# Fitting an antibody to the loops and helices of a zinc ribbon protein

How do you grip a surface that is partly oily and partly polar? Our target, a putative zinc ribbon domain-containing protein from unclassified Bacteroidota, offers loops with exposed backbone beside helices that mix hydrophobic and charged side chains. A binder must cover the oily parts without stranding the hydrogen-bonding groups.

Here is the target: MEKQICQSCGITLTEENKGLNADKSQNEEYCHYCFNYGEFTEPKMTLDLQIKKLSEMAISNFNLSEDEALTMAKKTLPKLKRWQH

And here is our starting antibody Fv: VH: QVQLQETGGGLVQPGGSMKISCVTSGFTFSTSTMSWVRQSPGKGLEWVAEIDSEEDEYTTYYAPSVKGRFTVSRDDSQNMVYLQMNNLRAEDTGIYYCAQALRRGAPLAYWGQGTTVTVSS VL: DIVLTQTPLTLPVSPGQRATISCRASQSLSILGLNFLNWYQQKPGQPPKLLVHAATSLESGVPARFSGSGSGTDFTLTIHPVEPEDFATYYCQQNIEYPWTFGGGTKLEIK

Backbone model:
């Protein structure tokens, strides 16, 4: 079974956390924290801010150094669709 | 040797106010995030409020059930955290624990013994 | 708010047996393989004690007979073998989004 992740924040997608398209159907690429009714909930969010947010969460919960957490976030988040240019 | 001690609980009427305190020792208070968690009689645990360290600009967070009525604050010079509770309701009755997290968003590593707040006519 | 549903509500076991406690979240607690689910133990008259953070990481001093597992929305705390001092109430808690929420608890009782 294939695991889908939010292409903005990386949260694992479930039937309960998918965002909504403009027509209120479920979006298959973004979670409801990031995307709702066809629009990003935080349209001014940047990749740098998302990296900072994920790295802080990782430090708090996974015994990573600041450098390890930052390296992990910089490696993984840019691969997500929202942050690719 | 980590210690957290809550004080100030007691009986209060609905609509009343109360301030509870927590004095701490044995860990670096100034870099810790401090939380209040309550436990209702016969119920489980409910996170109530928390306040970040100075590094995170003392940002405060509240559960929806208490927002606008409760104010969390801290005094780093005395290693103390406070909870001002206004417009108290019967559902605010419970044991109030002070708890420490190493940093913002971390699990609650150390807990005090709790102080009982009873809101009753 | 994220709802955490624990099962069973009460778990009777005999010392020496395996206890398995489930926590199901209403939304995912996983970001890129990082799990934001913690377990606490509470004995009568005492505050909760953190046992496990990040779903699987045992706190210092917690015996190896405790183990956490799971990802996404389904998480498990396992105690094997159960010892007399393990009879307590166990709570899961999520720290992925505010407000932080706890499960309703599972009371581990002597059979």

Numbering is sequential along each chain. Every structure and effect we discuss is a model's prediction, untested by experiment.

At the outset, light-chain CDR-L1 lies along target Gly10 to Thr12 and reaches the helix bearing Met57, while heavy-chain CDR-H3 meets target Ile59 to Asn61. Each step is compared with the baseline, the best design so far.

## 1. Light-chain Ser30 and Ile96

Put simply, light-chain Ser30 to Ala with Ile96 to Val is predicted to leave the grip about as before. Ala30 keeps the hydrogen bond to target Thr12, which runs between backbones and needs no hydroxyl. The shorter Val96 only grazes target Ile11. Nearby, light-chain Ser28 loses its bond to Thr12, while Gln27 gains contact with target Glu16 and Asn17. The baseline stands.

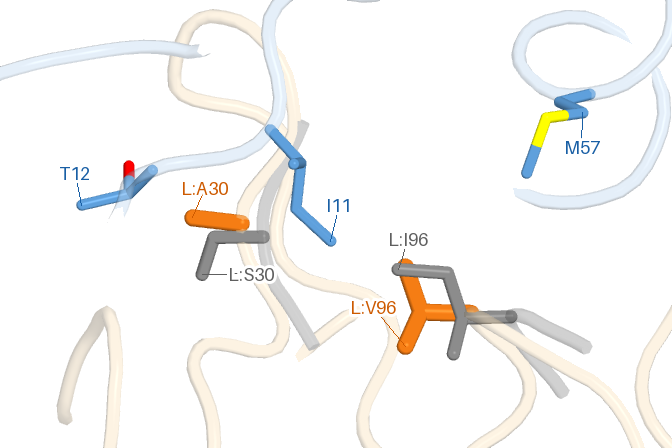
Light-chain Ser30 to Ala and Ile96 to Val near target Ile11, Thr12 and Met57, with old side chains gray, new ones orange and target residues blue. Each close-up shows one of several predicted models, with close polar atoms joined by dashes; only those that persist from model to model count as bonds in the text.

## 2. Light-chain Ile31

The complex with light-chain Ile31 to Phe is predicted to be far weaker than the baseline. Isoleucine nestles against target Gly10, Ile11 and Met57, but the variant cannot be placed reliably. A rigid ring is probably too bulky here, and we keep Ile31.

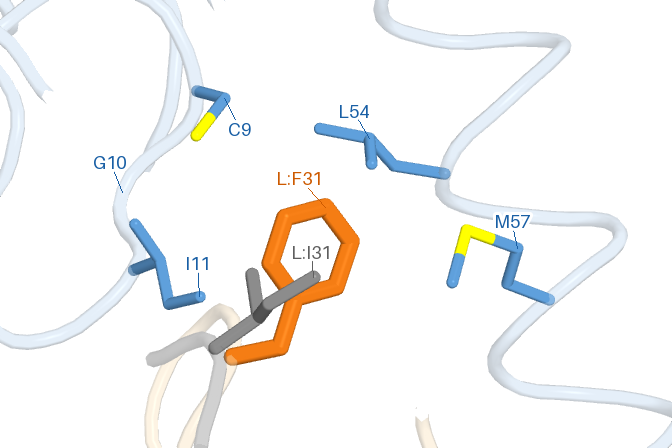
Light-chain Ile31 to Phe near target Gly10, Ile11, Leu54 and Met57.

## 3. Heavy-chain Ala106

Were the binder to take on heavy-chain Ala106 to Leu, we would expect a loss of binding. The alanine methyl rests against target Ser60, and with leucine the binding geometry becomes uncertain. There may be little room beside this helix, so Ala106 stays.

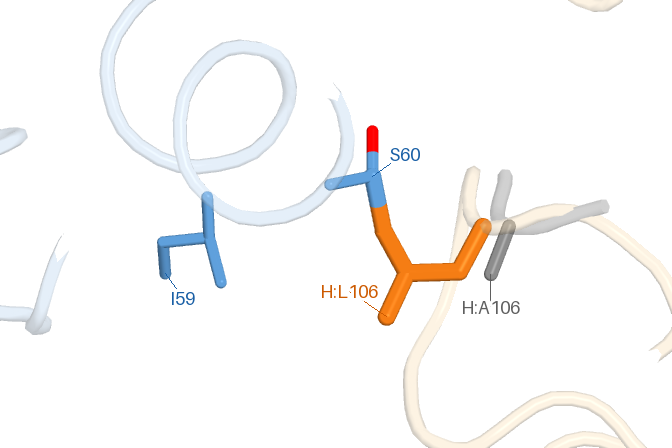
Heavy-chain Ala106 to Leu near target Ile59 and Ser60.

## 4. Heavy-chain Ala106 and light-chain Phe36

In silico, heavy-chain Ala106 to Tyr with light-chain Phe36 to Ile should lower affinity sharply. Again no dependable arrangement emerges. Tyrosine may crowd target Ser60, while isoleucine removes the ring that covered target Met57 and Asn61. We cannot divide the blame, and neither is kept.

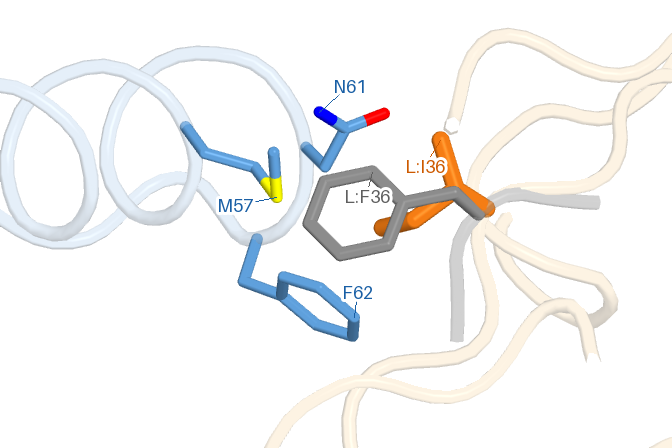
Light-chain Phe36 to Ile near target Met57, Asn61 and Phe62.

## 5. Light-chain Leu32

Predicted binding after light-chain Leu32 to Val remains comparable. The backbone hydrogen bond to target Gly10 survives, and the side chain trades target Leu77 for Leu54 and Thr76. One aliphatic contact seems as good as another, so the baseline holds.

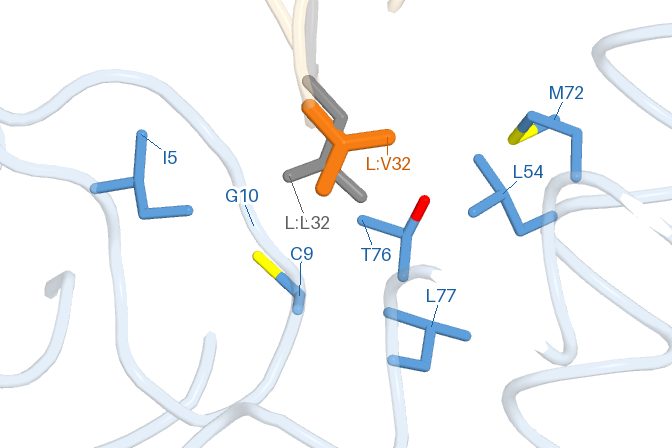
Light-chain Leu32 to Val near target Gly10, Leu54, Thr76 and Leu77.

## 6. Light-chain Leu32 and His53

Put simply, light-chain Leu32 to Ile with His53 to Met leaves the modelled hold much the same. Ile32 retains target Gly10 and Leu77 and adds Thr76. In the framework, Met53 settles against target Asn61, which histidine only brushed, but heavy-chain Arg103 loses its packing against target Ile59. These shifts may cancel, and we keep neither substitution.

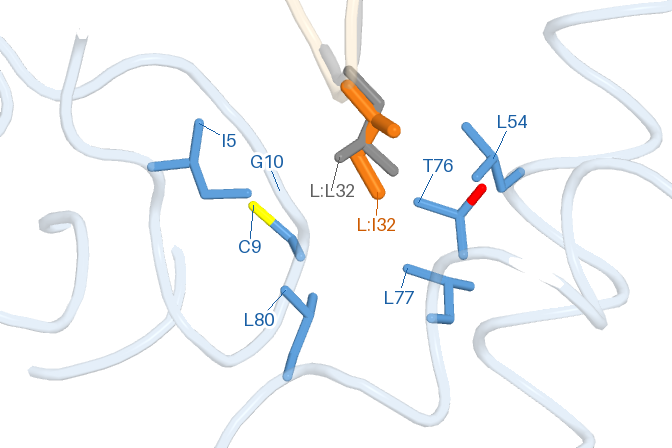
Light-chain Leu32 to Ile near target Gly10, Thr76 and Leu77.

## 7. Heavy-chain Gly105

The complex with heavy-chain Gly105 to Tyr is predicted to be tighter than the baseline. Glycine offers only a backbone hydrogen bond to target Asn61. Tyrosine keeps it and lays a ring against target Glu56 and Met57. Covering that surface plausibly outweighs two apparent costs: heavy-chain Asp56 now sits near the like-charged Glu56, and light-chain Ser28 loses its bond to target Thr12. Tyr105 enters the baseline.

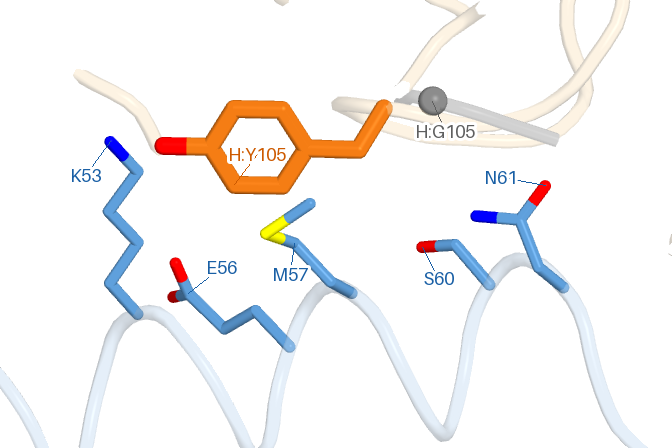
Heavy-chain Gly105 to Tyr near target Glu56, Met57 and Asn61.

## 8. Light-chain Gly33 and Glu97

Were the binder to take on light-chain Gly33 to Asn and Glu97 to Gln, we would expect essentially no change in binding. Position 33 makes no lasting target contact either way. Gln97 leans on target Tyr33 as glutamate does, suggesting that the charge is dispensable. Light-chain Leu32 picks up target Thr76, but the baseline is unchanged.

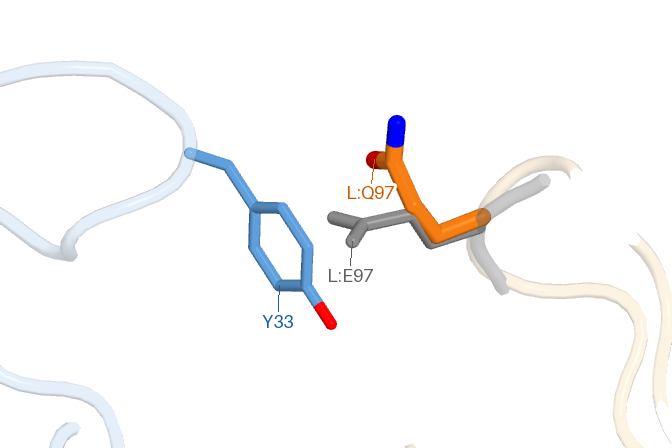
Light-chain Glu97 to Gln beside target Tyr33.

## 9. Light-chain Leu32 and Asn35

In silico, light-chain Leu32 to Ile with Asn35 to Ser should scarcely alter affinity. Ile32 adds target Thr76 and Leu77, while Ser35, like asparagine, only skims target Phe62. Meanwhile light-chain Ile31 loses target Met57, and Gln27 loses target Asn17. Contacts seem merely redistributed, and we keep the baseline.

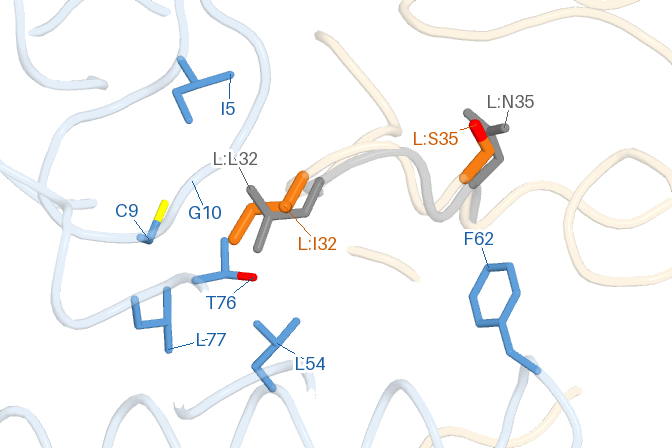
Light-chain Leu32 to Ile and Asn35 to Ser near target Gly10, Phe62, Thr76 and Leu77.

## 10. Heavy-chain Tyr105

Predicted binding after heavy-chain Tyr105 to His deteriorates. Histidine keeps target Met57 and the backbone bond to Asn61 but no longer reaches Glu56, and light-chain Gln27 slips from target Asn17. The smaller, more polar ring probably covers the helix less well. Tyr105 stays.

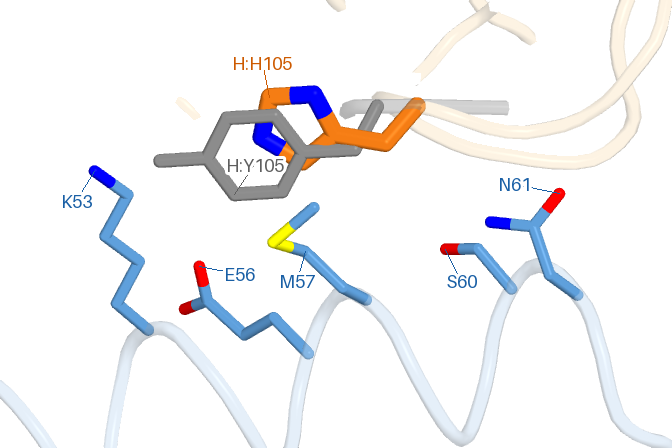
Heavy-chain Tyr105 to His near target Glu56, Met57 and Asn61.

## 11. Heavy-chain Leu102

Put simply, heavy-chain Leu102 to Lys should make the binder stick about as before. Although this position lies in CDR-H3, neither side chain steadily engages the target, which likely explains why a new charge matters so little. We retain leucine.

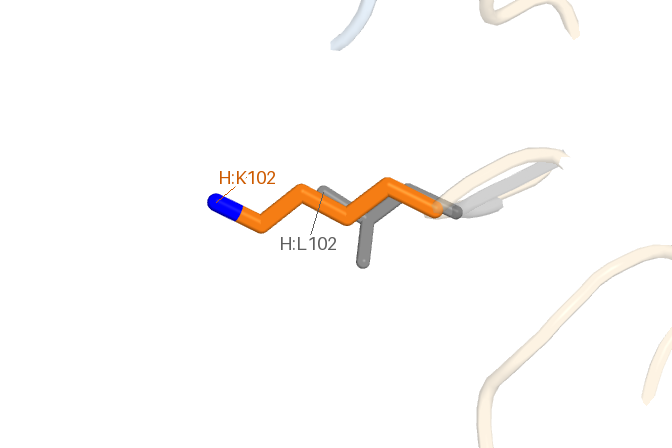
Heavy-chain Leu102 to Lys, with no target residue close enough to be drawn.

## 12. Heavy-chain Arg103 and light-chain Leu32

The complex with heavy-chain Arg103 to Tyr and light-chain Leu32 to Thr is predicted to be weaker than the baseline. Arginine's long, flexible chain lies against target Ile59 and Ser60, whereas tyrosine hardly reaches Ser60. Thr32 keeps the backbone bond to target Gly10 but shifts its packing to Thr76, bringing a hydroxyl into largely oily surroundings. Either could be responsible, and both are dropped.

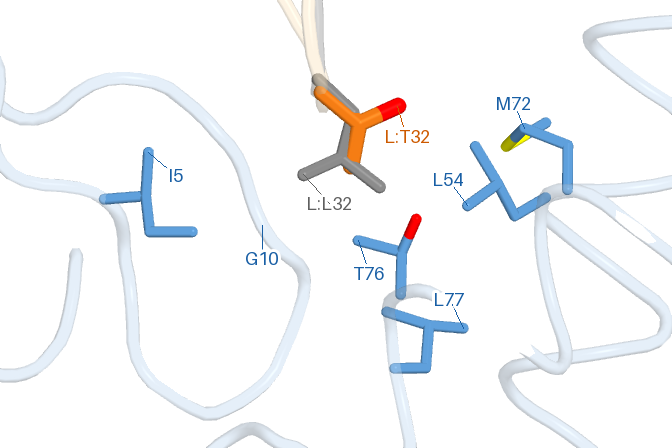
Light-chain Leu32 to Thr near target Gly10, Leu54, Thr76 and Leu77.

## 13. Light-chain Gly33, Ile96 and Glu97

Were the binder to take on light-chain Gly33 to Asn, Ile96 to Val and Glu97 to Gln, we would expect improved binding. Asn33 stays off the target, Gln97 still meets target Tyr33, and Val96 loosens its contact with target Ile11. The gains lie elsewhere: light-chain Leu32 reaches target Leu54 and Thr76, and light-chain Leu34 reaches target Met72.

Only Val96 separates this variant from step 8, yet it brought no gain in the combination of step 1. Perhaps, in this setting, a smaller residue lets CDR-L1 settle differently. All three join the baseline.

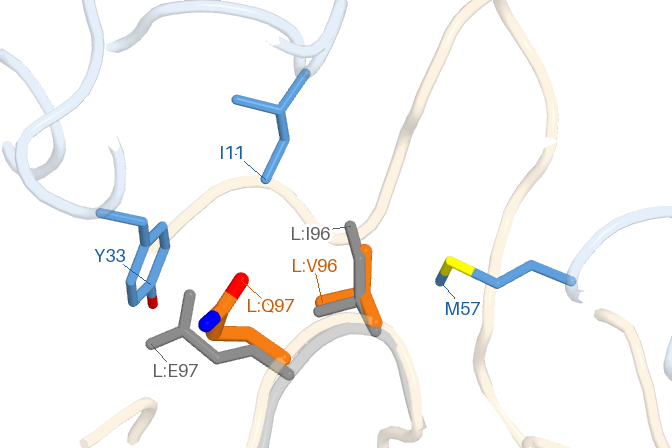
Light-chain Glu97 to Gln and Ile96 to Val near target Ile11, Tyr33 and Met57.

## 14. Light-chain Ala55 and Gln97

In silico, light-chain Ala55 to Val with Gln97 to Met should raise affinity. Position 55 has no stable target contact before or after. Methionine keeps target Tyr33 and adds Ile11, a good match for a flexible, nonpolar side chain. That is a plausible explanation, though the substitutions are not tested separately. The gain comes despite CDR-L1 losing target Leu54 and Met72, and both are carried forward.

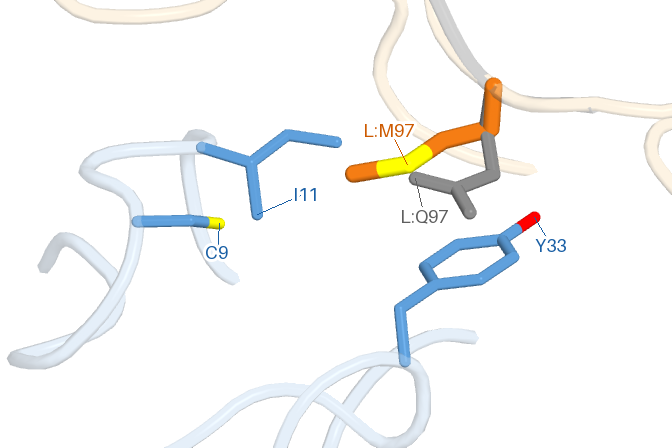
Light-chain Gln97 to Met near target Cys9, Ile11 and Tyr33.

## 15. Light-chain Ile31, Leu32 and Asn35

Predicted binding after light-chain Ile31 to Phe, Leu32 to Tyr and Asn35 to Tyr deteriorates greatly. Phe31 reaches target Cys9 and Leu54 but leaves Gly10, Tyr32 adds Leu54 and Thr76, and Tyr35 only grazes Phe62. Now look at the backbone: light-chain positions 30 and 32 lose their hydrogen bonds to target Thr12 and Gly10. The rings may pry the loops apart. Step 2 makes Phe31 a suspect, though the others may contribute. None is kept.

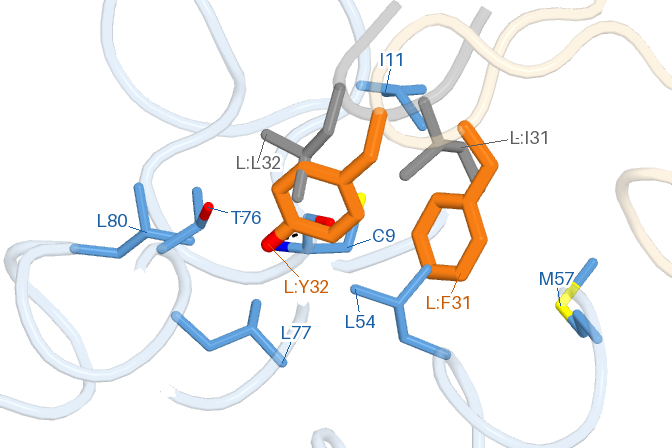
Light-chain Leu32 to Tyr and Ile31 to Phe near target Cys9, Ile11, Leu54, Met57 and Thr76.

## The resulting design

The best design comes from step 14, with heavy-chain Tyr105 and light-chain Asn33, Val55, Val96 and Met97. It is predicted to bind far better than the start, and its interface is modelled with confidence.

Here is its sequence: VH: QVQLQETGGGLVQPGGSMKISCVTSGFTFSTSTMSWVRQSPGKGLEWVAEIDSEEDEYTTYYAPSVKGRFTVSRDDSQNMVYLQMNNLRAEDTGIYYCAQALRRYAPLAYWGQGTTVTVSS VL: DIVLTQTPLTLPVSPGQRATISCRASQSLSILNLNFLNWYQQKPGQPPKLLVHAVTSLESGVPARFSGSGSGTDFTLTIHPVEPEDFATYYCQQNVMYPWTFGGGTKLEIK

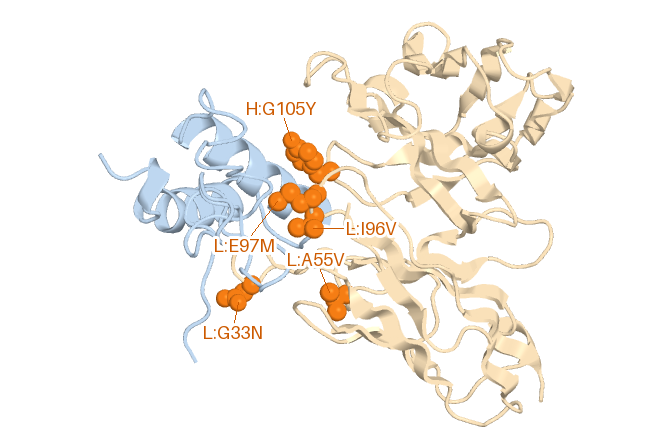
The whole final complex, with the target pale blue, the binder pale orange and side chains that differ from the start as orange spheres.

## What this target wants

The predictions favor an intact backbone pairing of light-chain positions 30 and 32 with target Thr12 and Gly10. Between them, isoleucine suits position 31, while 32 accepts leucine, isoleucine or valine. Around this core, the favored light chain uses Gln27 to hydrogen-bond with target His32 and Tyr33, Asn95 to bond with Asn61, Leu34 and Phe36 to cover Phe62, and Met97, beside a small Val96, to span Ile11 and Tyr33.

On the heavy chain, the predictions favor a large aromatic at 105, with tyrosine covering target Lys53, Glu56 and Met57 while its backbone holds Asn61. Arg103 lies along target Ile59 and Ser60, and Arg104 bonds to Ser60 through its backbone and forms a salt bridge with Glu56.

They argue against enlarging heavy-chain Ala106, trading Tyr105 for histidine, or crowding CDR-L1 with rings, especially at light-chain position 31. Added bulk looks useful only where the backbone hydrogen bonds survive it.